The site on large ribosomal subunit protein uL23 from Candidatus Roizmanbacteria posed a mixed chemical problem. Lysines with charged tips lay beside hydrophobic side chains and exposed backbone groups, so an antibody Fv had to cover nonpolar surface while providing partners for charges and hydrogen bonds. All structures and binding outcomes here were predicted from modeled interfaces, and none was measured.

Target sequence: MKINEVVLSPVLTEKATLLAKNKVYMFYVNPRSDKNKIKQVLEKIYAVKISSVRTMNRIGKVKRVGRSMKMKQLPNQKIAYVKVSTGKIDLFPQA

Starting design: VH: EVQLVESGGGLVKPGGSLKLSCAASGFDFSMYVMSWVRQTPEKRLEWVAMIAVGSSQKYYPDSVKGRFTISRDNAKNTLYLQMSSLRSEDTAMYYCARDDVLVGFDYWGQGTLVTVSS VL: DIQMTQSPASQSASLGESVTITCLASQTISDDLAWYQQKPGKSPQLLIYAADKLDDGVPSRFSGSGSGTKFSFKISSLQAEDFVSYYCQQYDVRSSTFGGGTKLEIK

Backbone model:
């Protein structure tokens, strides 16, 4: 419904930075969001045109939390890969 | 709690300049489109500037294009409106608004009054 | 630009009655249409978005409807605090525009 229920944050890894050179941008998105809504939100907030959206689900890994604590599955993540056809997304909008 | 607080309004003569500020808190400012909306003495609401996420793209209606410049400083969580060549018809209460592009302007500041008169 | 023609400009009504306010767009738009309430001396507050969706915390006596060029906003069972001003806004295109407003007055 609101933008923070569709797009959560940009992915700012080294991989994401390399992809951005070819106008492919990575975003964490709400697992229940669909490609059309993701495209709509990103086009509106960045004022760009997006030619394609691909999503992948990254299943949360089971990790040891704390010292000898119980194993816990981390939350699943959904990542969108978006190809921008017009405009450019500035992943680092710092002054 | 989302808060937007405008400042910088005042009385100016026609042809003058004024810079408005809007201090934002309670949300991730850098991830939101921000707008300025004014309300005239006749109570009409007019959008006057919008700045996209990423700060590079700015939009204005023809009535203020070339005279107003919107900008933002994400490190300071501050939105700005630089107004120049002011006219009497620019007299209005100026509101800072958060633009959730799926729902419109979901949070507004209290406004800052700009009066342009001889 | 898309012009929004809001009617009526003013409306008198009694407590407990229902009123309907209309906005006409100069061209077909999506359902990206919002309604705002503005109390005297205060900034506008969002009530309805996407033509018919209530924002969080908005009483159910408020409702919206419409599509294309004609949009309606209804208040059922008017309360004393409802006798204030209301505005529509299209946010379908970047050059957003507002209706001229409706002042609701107690009869």
């Amino acid at each position: 419904m609101k933008i923070n229920e569709v797009v959560l944050s940009p992915v700012l890894t080294e991989k994401a930075t390399l992809l951005a050179k070819n106008k492919v941008y990575m975003f964490y998105v709400n697992p229940r969001s669909d490609k059309n809504k993701i495209k709509q939100v990103l086009e509106k907030i960045y004022a760009v045109k997006i030619s394609s959206v691909r999503t992948m689900n990254r299943i949360g890994k089971v990790k040891r939390v704390g010292r000898s604590m119980k194993m816990k599955q981390l939350p699943n993540q959904k990542i969108a890969y978006v190809k921008v056809s017009t405009g450019k997304i500035d992943l680092f909008p710092q002054a | 709690e989302v808060q937007l607080v405008e400042s910088g309004g005042g009385l100016v003569k026609p042809g003058g300049s004024l810079k408005l500020s809007c201090a934002a808190s309670g949300f991730d400012f850098s991830m939101y489109v921000m707008s300025w909306v004014r309300q005239t003495p006749e109570k009409r609401l007019e959008w006057v500037a919008m700045i996209a996420v990423g700060s590079s793209q700015k939009y204005y209606p023809d009535s203020v294009k070339g005279r107003f410049t919107i900008s933002r400083d994400n490190a300071k969580n501050t939105l700005y409106l630089q107004m120049s060549s002011l006219r009497s018809e620019d007299t209005a209460m100026y509101y800072c608004a958060r633009d959730d592009v799926l729902v419109g302007f979901d949070y507004w500041g209290q406004g800052t009054l700009v009066t342009v008169s001889s | 630009d898309i012009q929004m023609t809001q009617s009526p400009a003013s409306q008198s009504a009694s407590l407990g009655e229902s009123v309907t306010i209309t906005c006409l767009a100069s061209q077909t738009i999506s359902d990206d249409l919002a309604w705002y309430q503005q109390k005297p001396g205060k900034s506008p507050q969002l009530l309805i978005y996407a033509a018919d969706k209530l924002d969080d915390g908005v009483p159910s006596r408020f409702s919206g409807s419409g599509s294309g060029t004609k949009f309606s906003f209804k208040i059922s069972s008017l309360q004393a605090e409802d006798f204030v001003s209301y505005y529509c806004q299209q946010y379908d295109v970047r050059s957003s525009t507002f209706g001229g407003g409706t002042k609701l007055e107690i009869k």

Residues were numbered sequentially along each chain, without an antibody numbering scheme. In the starting model, heavy CDR-H3 lay against target M1, K2 and I3, while heavy V33, V53 and V101 surrounded target I45. Heavy D106 and light D55 formed salt bridges with target K2, and light D32 formed one with target K44. Each variant was built from, and compared with, the best design so far, called the reference.

## Variant 1: heavy G54F

Heavy G54F, in CDR-H2, made predicted binding much weaker. The glycine had only grazed target D90 and P93, and with phenylalanine the complex could not be modeled reliably. Glycine takes little room and permits backbone angles that other residues resist, so the ring may have crowded the site or distorted the loop.

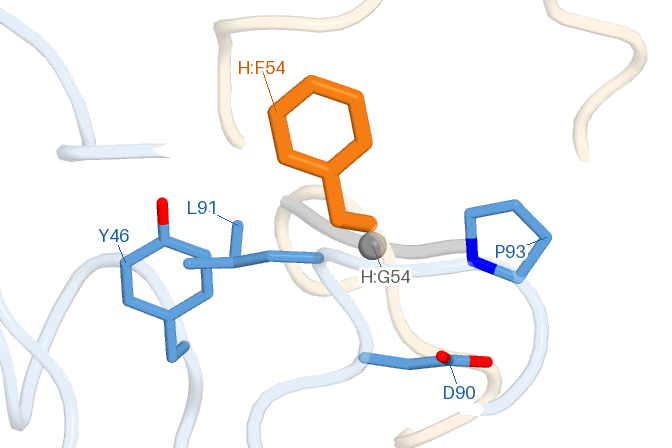
Heavy G54F near target Y46, D90, L91 and P93, with the old side chain in gray, the new one in orange and target residues in blue. In every panel, a dashed line is a polar contact in that particular model; the text goes by what most predictions agree on, which may be fewer bonds.

## Variant 2: heavy Q57Y

With heavy Q57Y, also in CDR-H2, predicted affinity was essentially unchanged. Tyrosine rested against target A47 just as glutamine had. The small methyl group of alanine probably offered little extra surface for a ring to cover. The starting design remained the reference.

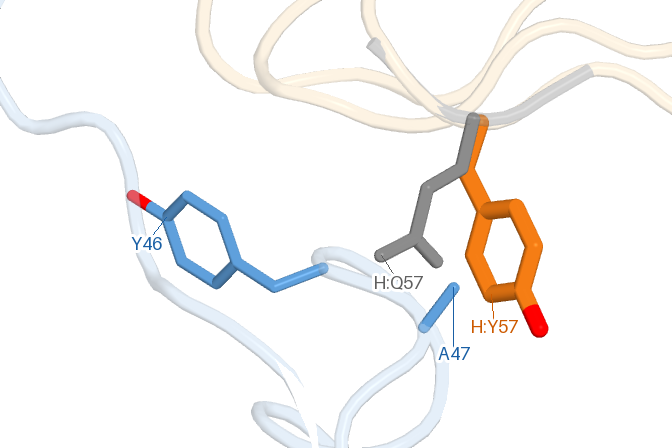
Heavy Q57Y beside target Y46 and A47.

## Variant 3: heavy Q57L

Heavy Q57L was computed to be unfavorable. Leucine also lay against target A47, so the contacts did not explain the difference. Glutamine and tyrosine both end in polar groups, which might suit a partly exposed position better than a purely nonpolar side chain.

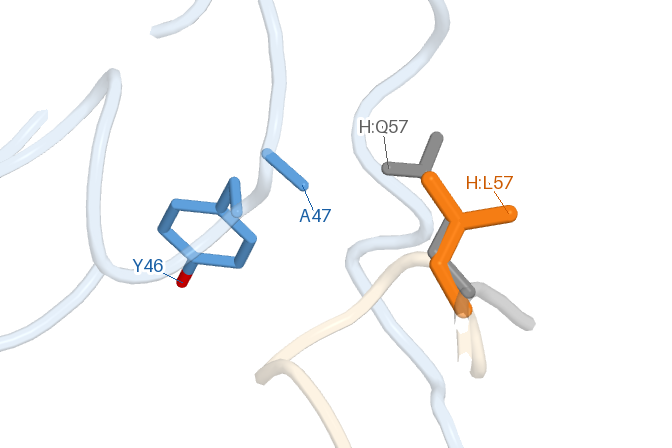
Heavy Q57L beside target Y46 and A47.

## Variant 4: heavy Y32L and V53W, light D55Q

Combining heavy Y32L, heavy V53W and light D55Q left the design far less likely to bind, by the model. In the reference, heavy Y32 in CDR-H1 covered target I3, and light D55 in CDR-L2 paired with target K2. Heavy V53 in CDR-H2 touched target I45 and Y46 and shared a backbone hydrogen bond with I45.

The variant had no dependable docking arrangement. The lost ring, the lost charge or the bulk of tryptophan at a close backbone approach could each have been responsible.

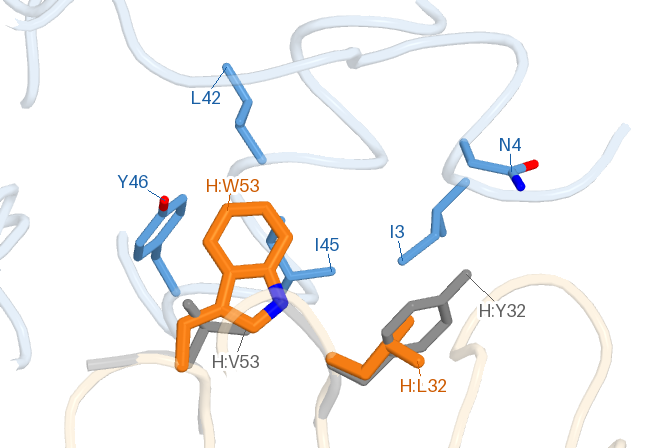
Heavy V53W and Y32L, laid onto the reference pose, with target I3, N4, L42, I45 and Y46.

## Variant 5: heavy A52K

Predicted binding was stronger after heavy A52K, in CDR-H2. Alanine had scarcely reached target I45, Y46 and A47. Lysine lay along I45 and A47 and donated a hydrogen bond to the backbone of target K44, although heavy Q57 lost its contact with A47.

Lysine combines a nonpolar stem with a terminal donor, which plausibly suited this end of a target helix, where carbonyl groups often lack partners. This variant became the reference.

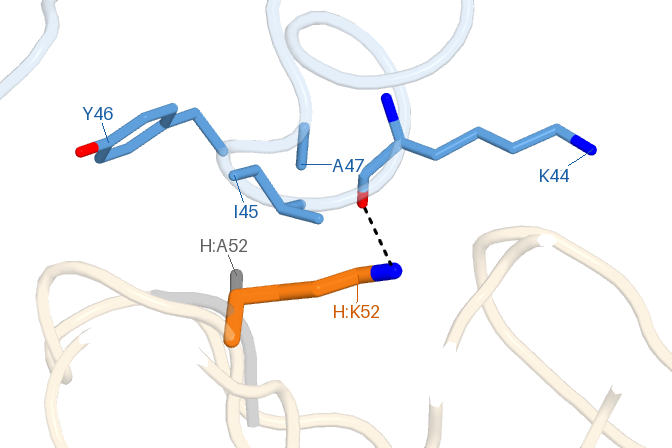
Heavy A52K with target K44, I45, Y46 and A47.

## Variant 6: heavy D100Q and L102V, light D55G

Heavy D100Q, heavy L102V and light D55G together gave much lower predicted affinity. In CDR-H3, heavy D100 had contacted target K2 and I3 and hydrogen-bonded to the I3 backbone, while heavy L102 had spanned target K2, I3, Q40 and V41. Light D55 had supplied a salt bridge to K2.

The variant could not be placed with confidence. It removed negative charge near the lysine and shortened a hydrophobic side chain, and these effects could not be separated.

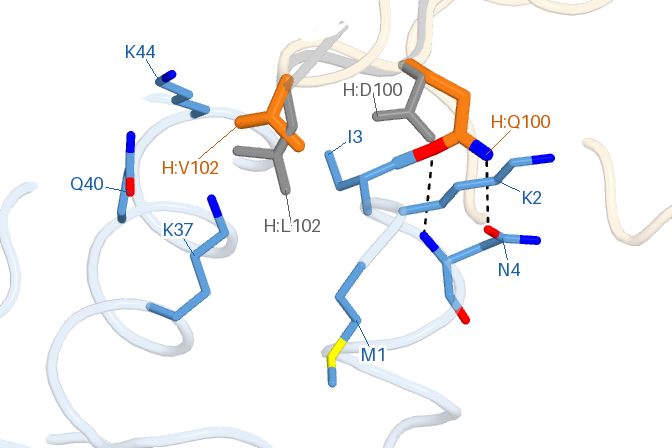
Heavy L102V and D100Q with target M1, K2, I3, N4, K37, Q40 and K44.

## Variant 7: heavy Y32F, D100E and D106I

The set of heavy Y32F, D100E and D106I was computed to be highly unfavorable. No reliable complex emerged. Phenylalanine kept the ring that had covered target I3, and glutamate kept the charge at position 100, though its extra length might have misplaced the hydrogen bond to the I3 backbone. Isoleucine could not replace the salt bridge from heavy D106, in CDR-H3, to target K2. No single change could be blamed.

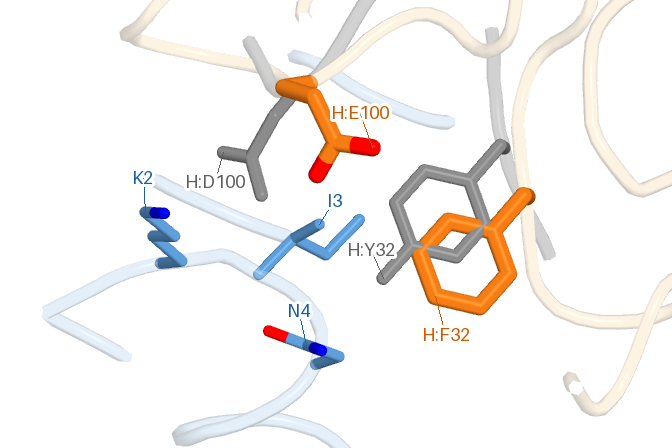
Heavy D100E and Y32F with target K2, I3 and N4.

## Variant 8: heavy D100P and D106I, light D32N

With heavy D100P, heavy D106I and light D32N, predicted binding was far weaker. These changes removed the carboxylates that had engaged the target I3 backbone, target K2 and, from CDR-L1, target K44. The binding mode became uncertain. Lost polar pairing was a plausible cause, although proline might also have reshaped CDR-H3.

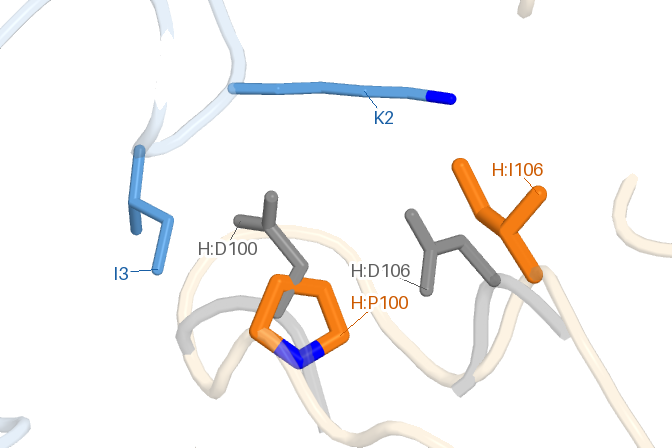
Heavy D100P and D106I, laid onto the reference pose, with target K2 and I3.

## Variant 9: heavy Y32D, light D55N and V93Y

The model rated a variant carrying heavy Y32D, light D55N and light V93Y much less likely to bind. Aspartate replaced the ring that had covered hydrophobic target I3, and asparagine neutralized a partner of target K2. Tyrosine enlarged a CDR-L3 residue that had only brushed target K44. No trustworthy structure was obtained to distinguish these effects.

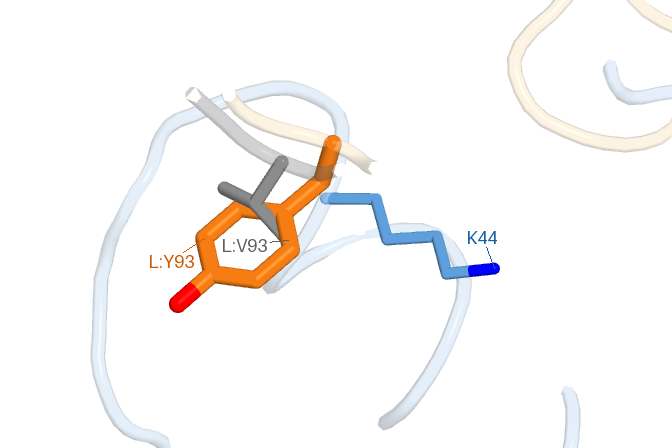
Light V93Y near target K44.

## Variant 10: heavy D28T

Heavy D28T, in CDR-H1, lowered predicted affinity sharply. Aspartate had made no consistent contact with the target, and threonine just grazed target L8. Elsewhere, heavy K52 lost its packing against target I45. That suggested a shift in the interface, but such modest differences did not account well for the size of the drop.

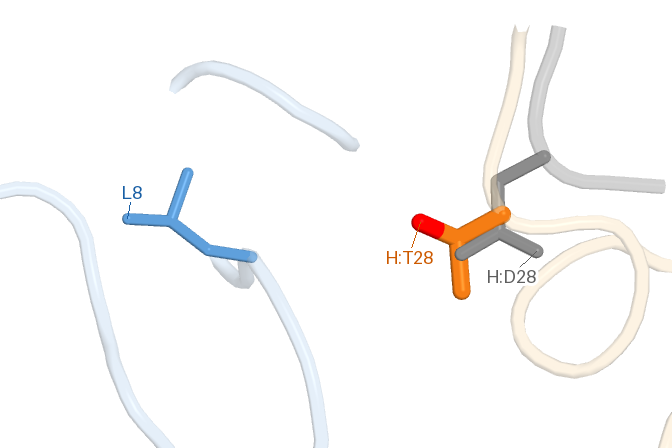
Heavy D28T near target L8.

## Variant 11: heavy V33P

Heavy V33P, in CDR-H1, was computed to be very unfavorable. Valine had sat against target I45, a natural pairing of branched hydrophobic side chains, whereas the proline variant gave no credible pose. Proline restricts the backbone and lacks an amide hydrogen, so it may have disturbed the local structure supporting this contact.

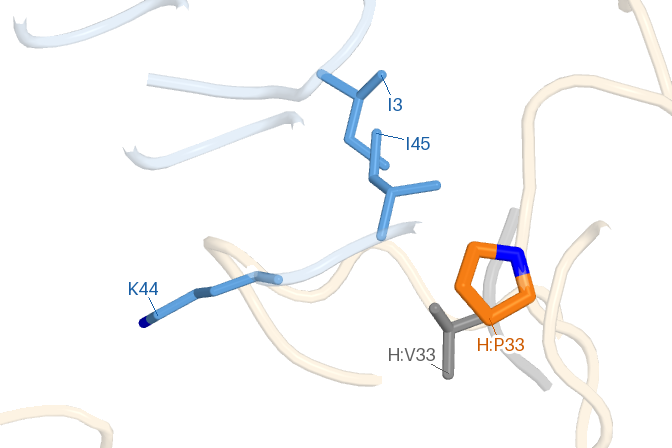
Heavy V33P with target I3, K44 and I45.

## Variant 12: heavy Y59M

Predicted binding became much weaker with heavy Y59M, in CDR-H2. Tyrosine had only skimmed target A47 in the reference, and methionine made no lasting contact. Heavy L102 gained contact with target M1, while heavy K52 again lost its packing on target I45. The ring may have helped to position neighboring binder residues, since its direct contact seemed too slight to explain the result.

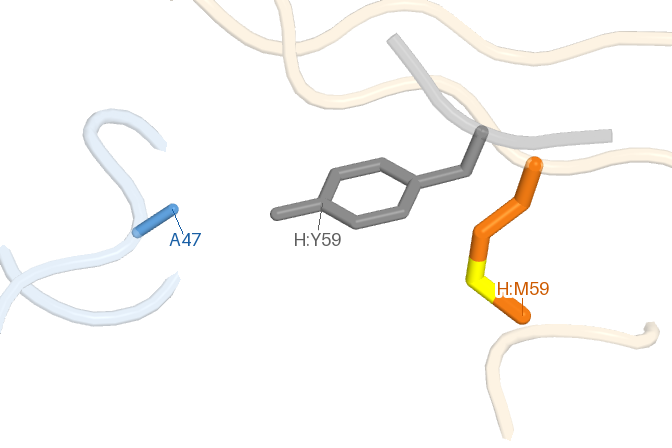
Heavy Y59M near target A47.

## Variant 13: heavy V53A

Heavy V53A raised predicted affinity. Alanine kept the backbone hydrogen bond with target I45 and the contact with Y46, but no longer packed against I45. In CDR-H1, heavy S30 gained a backbone hydrogen bond to target Y46, and heavy M31 reached target V7 and F27. The salt bridge between light D32 and target K44 disappeared.

The smaller side chain may have let the heavy loops settle more closely on the target, outweighing the lost contacts. This variant, carrying heavy A52K and V53A, became the reference.

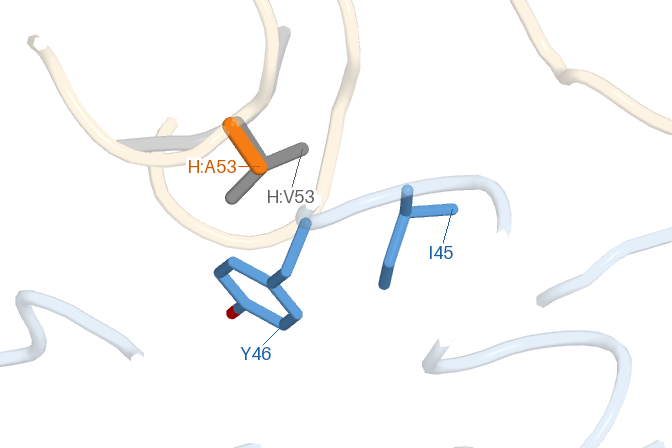
Heavy V53A with target I45 and Y46.

## Variant 14: heavy V33P

On the new reference, heavy V33P made the design less likely to bind, by the model. This time proline was modeled against target I45, as valine had been. However, heavy V101 lost its contact with I45, and light Y49, a framework residue, lost a hydrogen bond to the backbone of target M1. A new salt bridge from light D56 to target K2 evidently did not compensate. Both backgrounds were consistent with proline disturbing its surroundings.

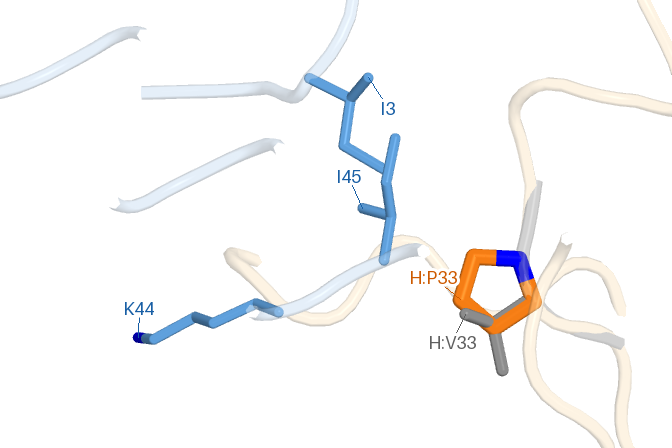
Heavy V33P with target I3, K44 and I45.

## Variant 15: heavy D28T and V103A, light R94N

Heavy D28T, heavy V103A and light R94N were together computed to be favorable. Heavy D28 had by now come within grazing distance of the target strand at L8, S9 and P10, and threonine packed against S9. In CDR-H3, alanine retained the contact of valine with target K2, and heavy D106 regained its salt bridge to that lysine. Light position 94, in CDR-L3, had no steady contact before or after.

A smaller residue at 103 may have eased access to K2, but no change could be credited individually. Heavy D28T alone had been computed to be strongly unfavorable in an earlier background, so its effect probably depended on context. All three changes entered the reference.

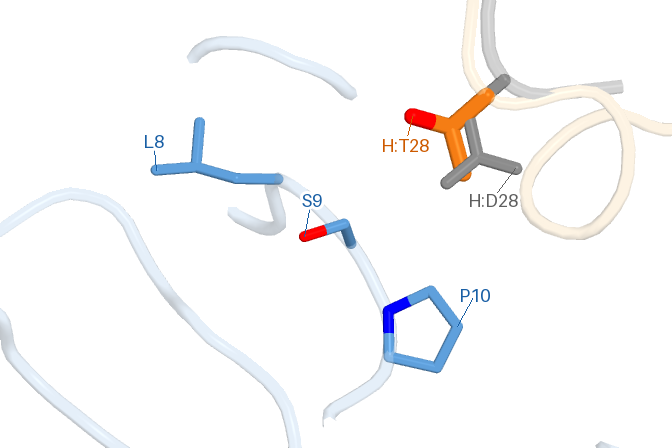
Heavy D28T with target L8, S9 and P10.

## Variant 16: heavy K52A

Reverting position 52 with heavy K52A weakened predicted binding. Alanine touched target Y46, but the hydrogen bond to the target K44 backbone and the packing on I45 and A47 were gone. Heavy T28 also left target S9, and heavy M31 exchanged target F27 for L8, while light V93 gained contact with K44. The model thus preferred lysine to alanine in both backgrounds.

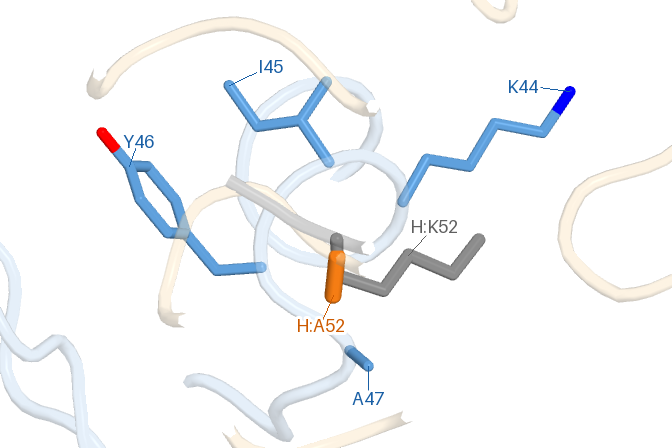
Heavy K52A with target K44, I45, Y46 and A47.

## Variant 17: heavy G54M

Predicted affinity was lower with heavy G54M. Glycine had made only glancing contact with target I45, Y46 and D90, whereas methionine packed against Y46, I89, D90 and L91. Contact with target I3 passed from heavy L102 to heavy V101. As with phenylalanine, a large side chain may have strained or displaced the loop, here despite covering more surface. The reference was retained.

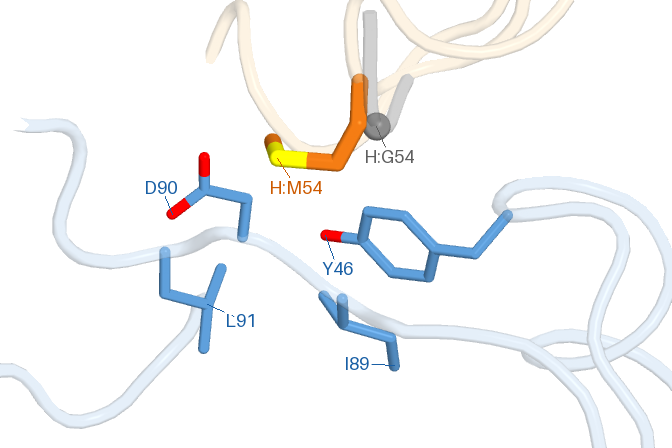
Heavy G54M with target Y46, I89, D90 and L91.

## The resulting design and the preferences of the site

The best design was variant 15, which carried heavy D28T, A52K, V53A and V103A and light R94N. Its predicted binding was far stronger than that of the starting design, and its interface was modeled with confidence.

Final design: VH: EVQLVESGGGLVKPGGSLKLSCAASGFTFSMYVMSWVRQTPEKRLEWVAMIKAGSSQKYYPDSVKGRFTISRDNAKNTLYLQMSSLRSEDTAMYYCARDDVLAGFDYWGQGTLVTVSS VL: DIQMTQSPASQSASLGESVTITCLASQTISDDLAWYQQKPGKSPQLLIYAADKLDDGVPSRFSGSGSGTKFSFKISSLQAEDFVSYYCQQYDVNSSTFGGGTKLEIK

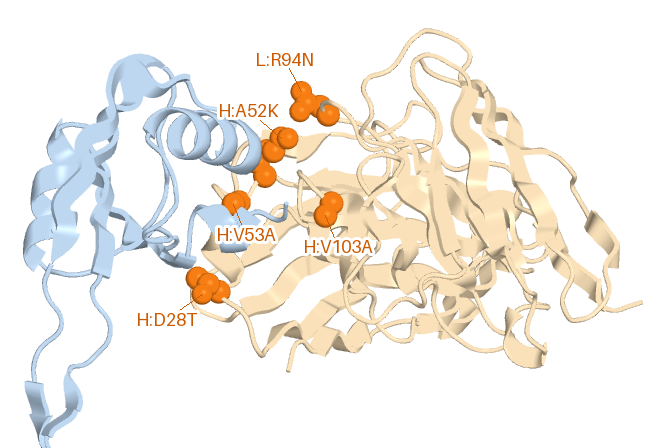
The whole final complex, with the target in pale blue, the binder in pale orange and side chains that differ from the start as orange spheres.

At the target N-terminus, the predictions favored acidic partners within a nonpolar surround. Heavy D106 and light D55 paired with target K2, heavy D100 bonded to the I3 backbone, and light Y49 bonded to the M1 backbone. Heavy Y32, L102 and A103 supplied packing. Every variant that replaced one of these aspartates had much weaker predicted binding, although each included other changes.

Around target K44 to A47, the predictions favored a long hydrogen-bond donor at heavy 52, a small residue at heavy 53, glycine at heavy 54 and tyrosine at heavy 59. Valines at heavy 33 and 101 covered target I45, and heavy 57 accepted glutamine or tyrosine. In CDR-H1, heavy S30 bonded to target Y46, hydrophobic heavy M31 covered V7, S9, P10 and F27, and heavy T28 met S9, though threonine was favored only as part of a combination.

The predictions argued against large side chains at heavy 54, proline at heavy 33, leucine at heavy 57 and methionine at heavy 59, and for caution in removing negative charge near target K2.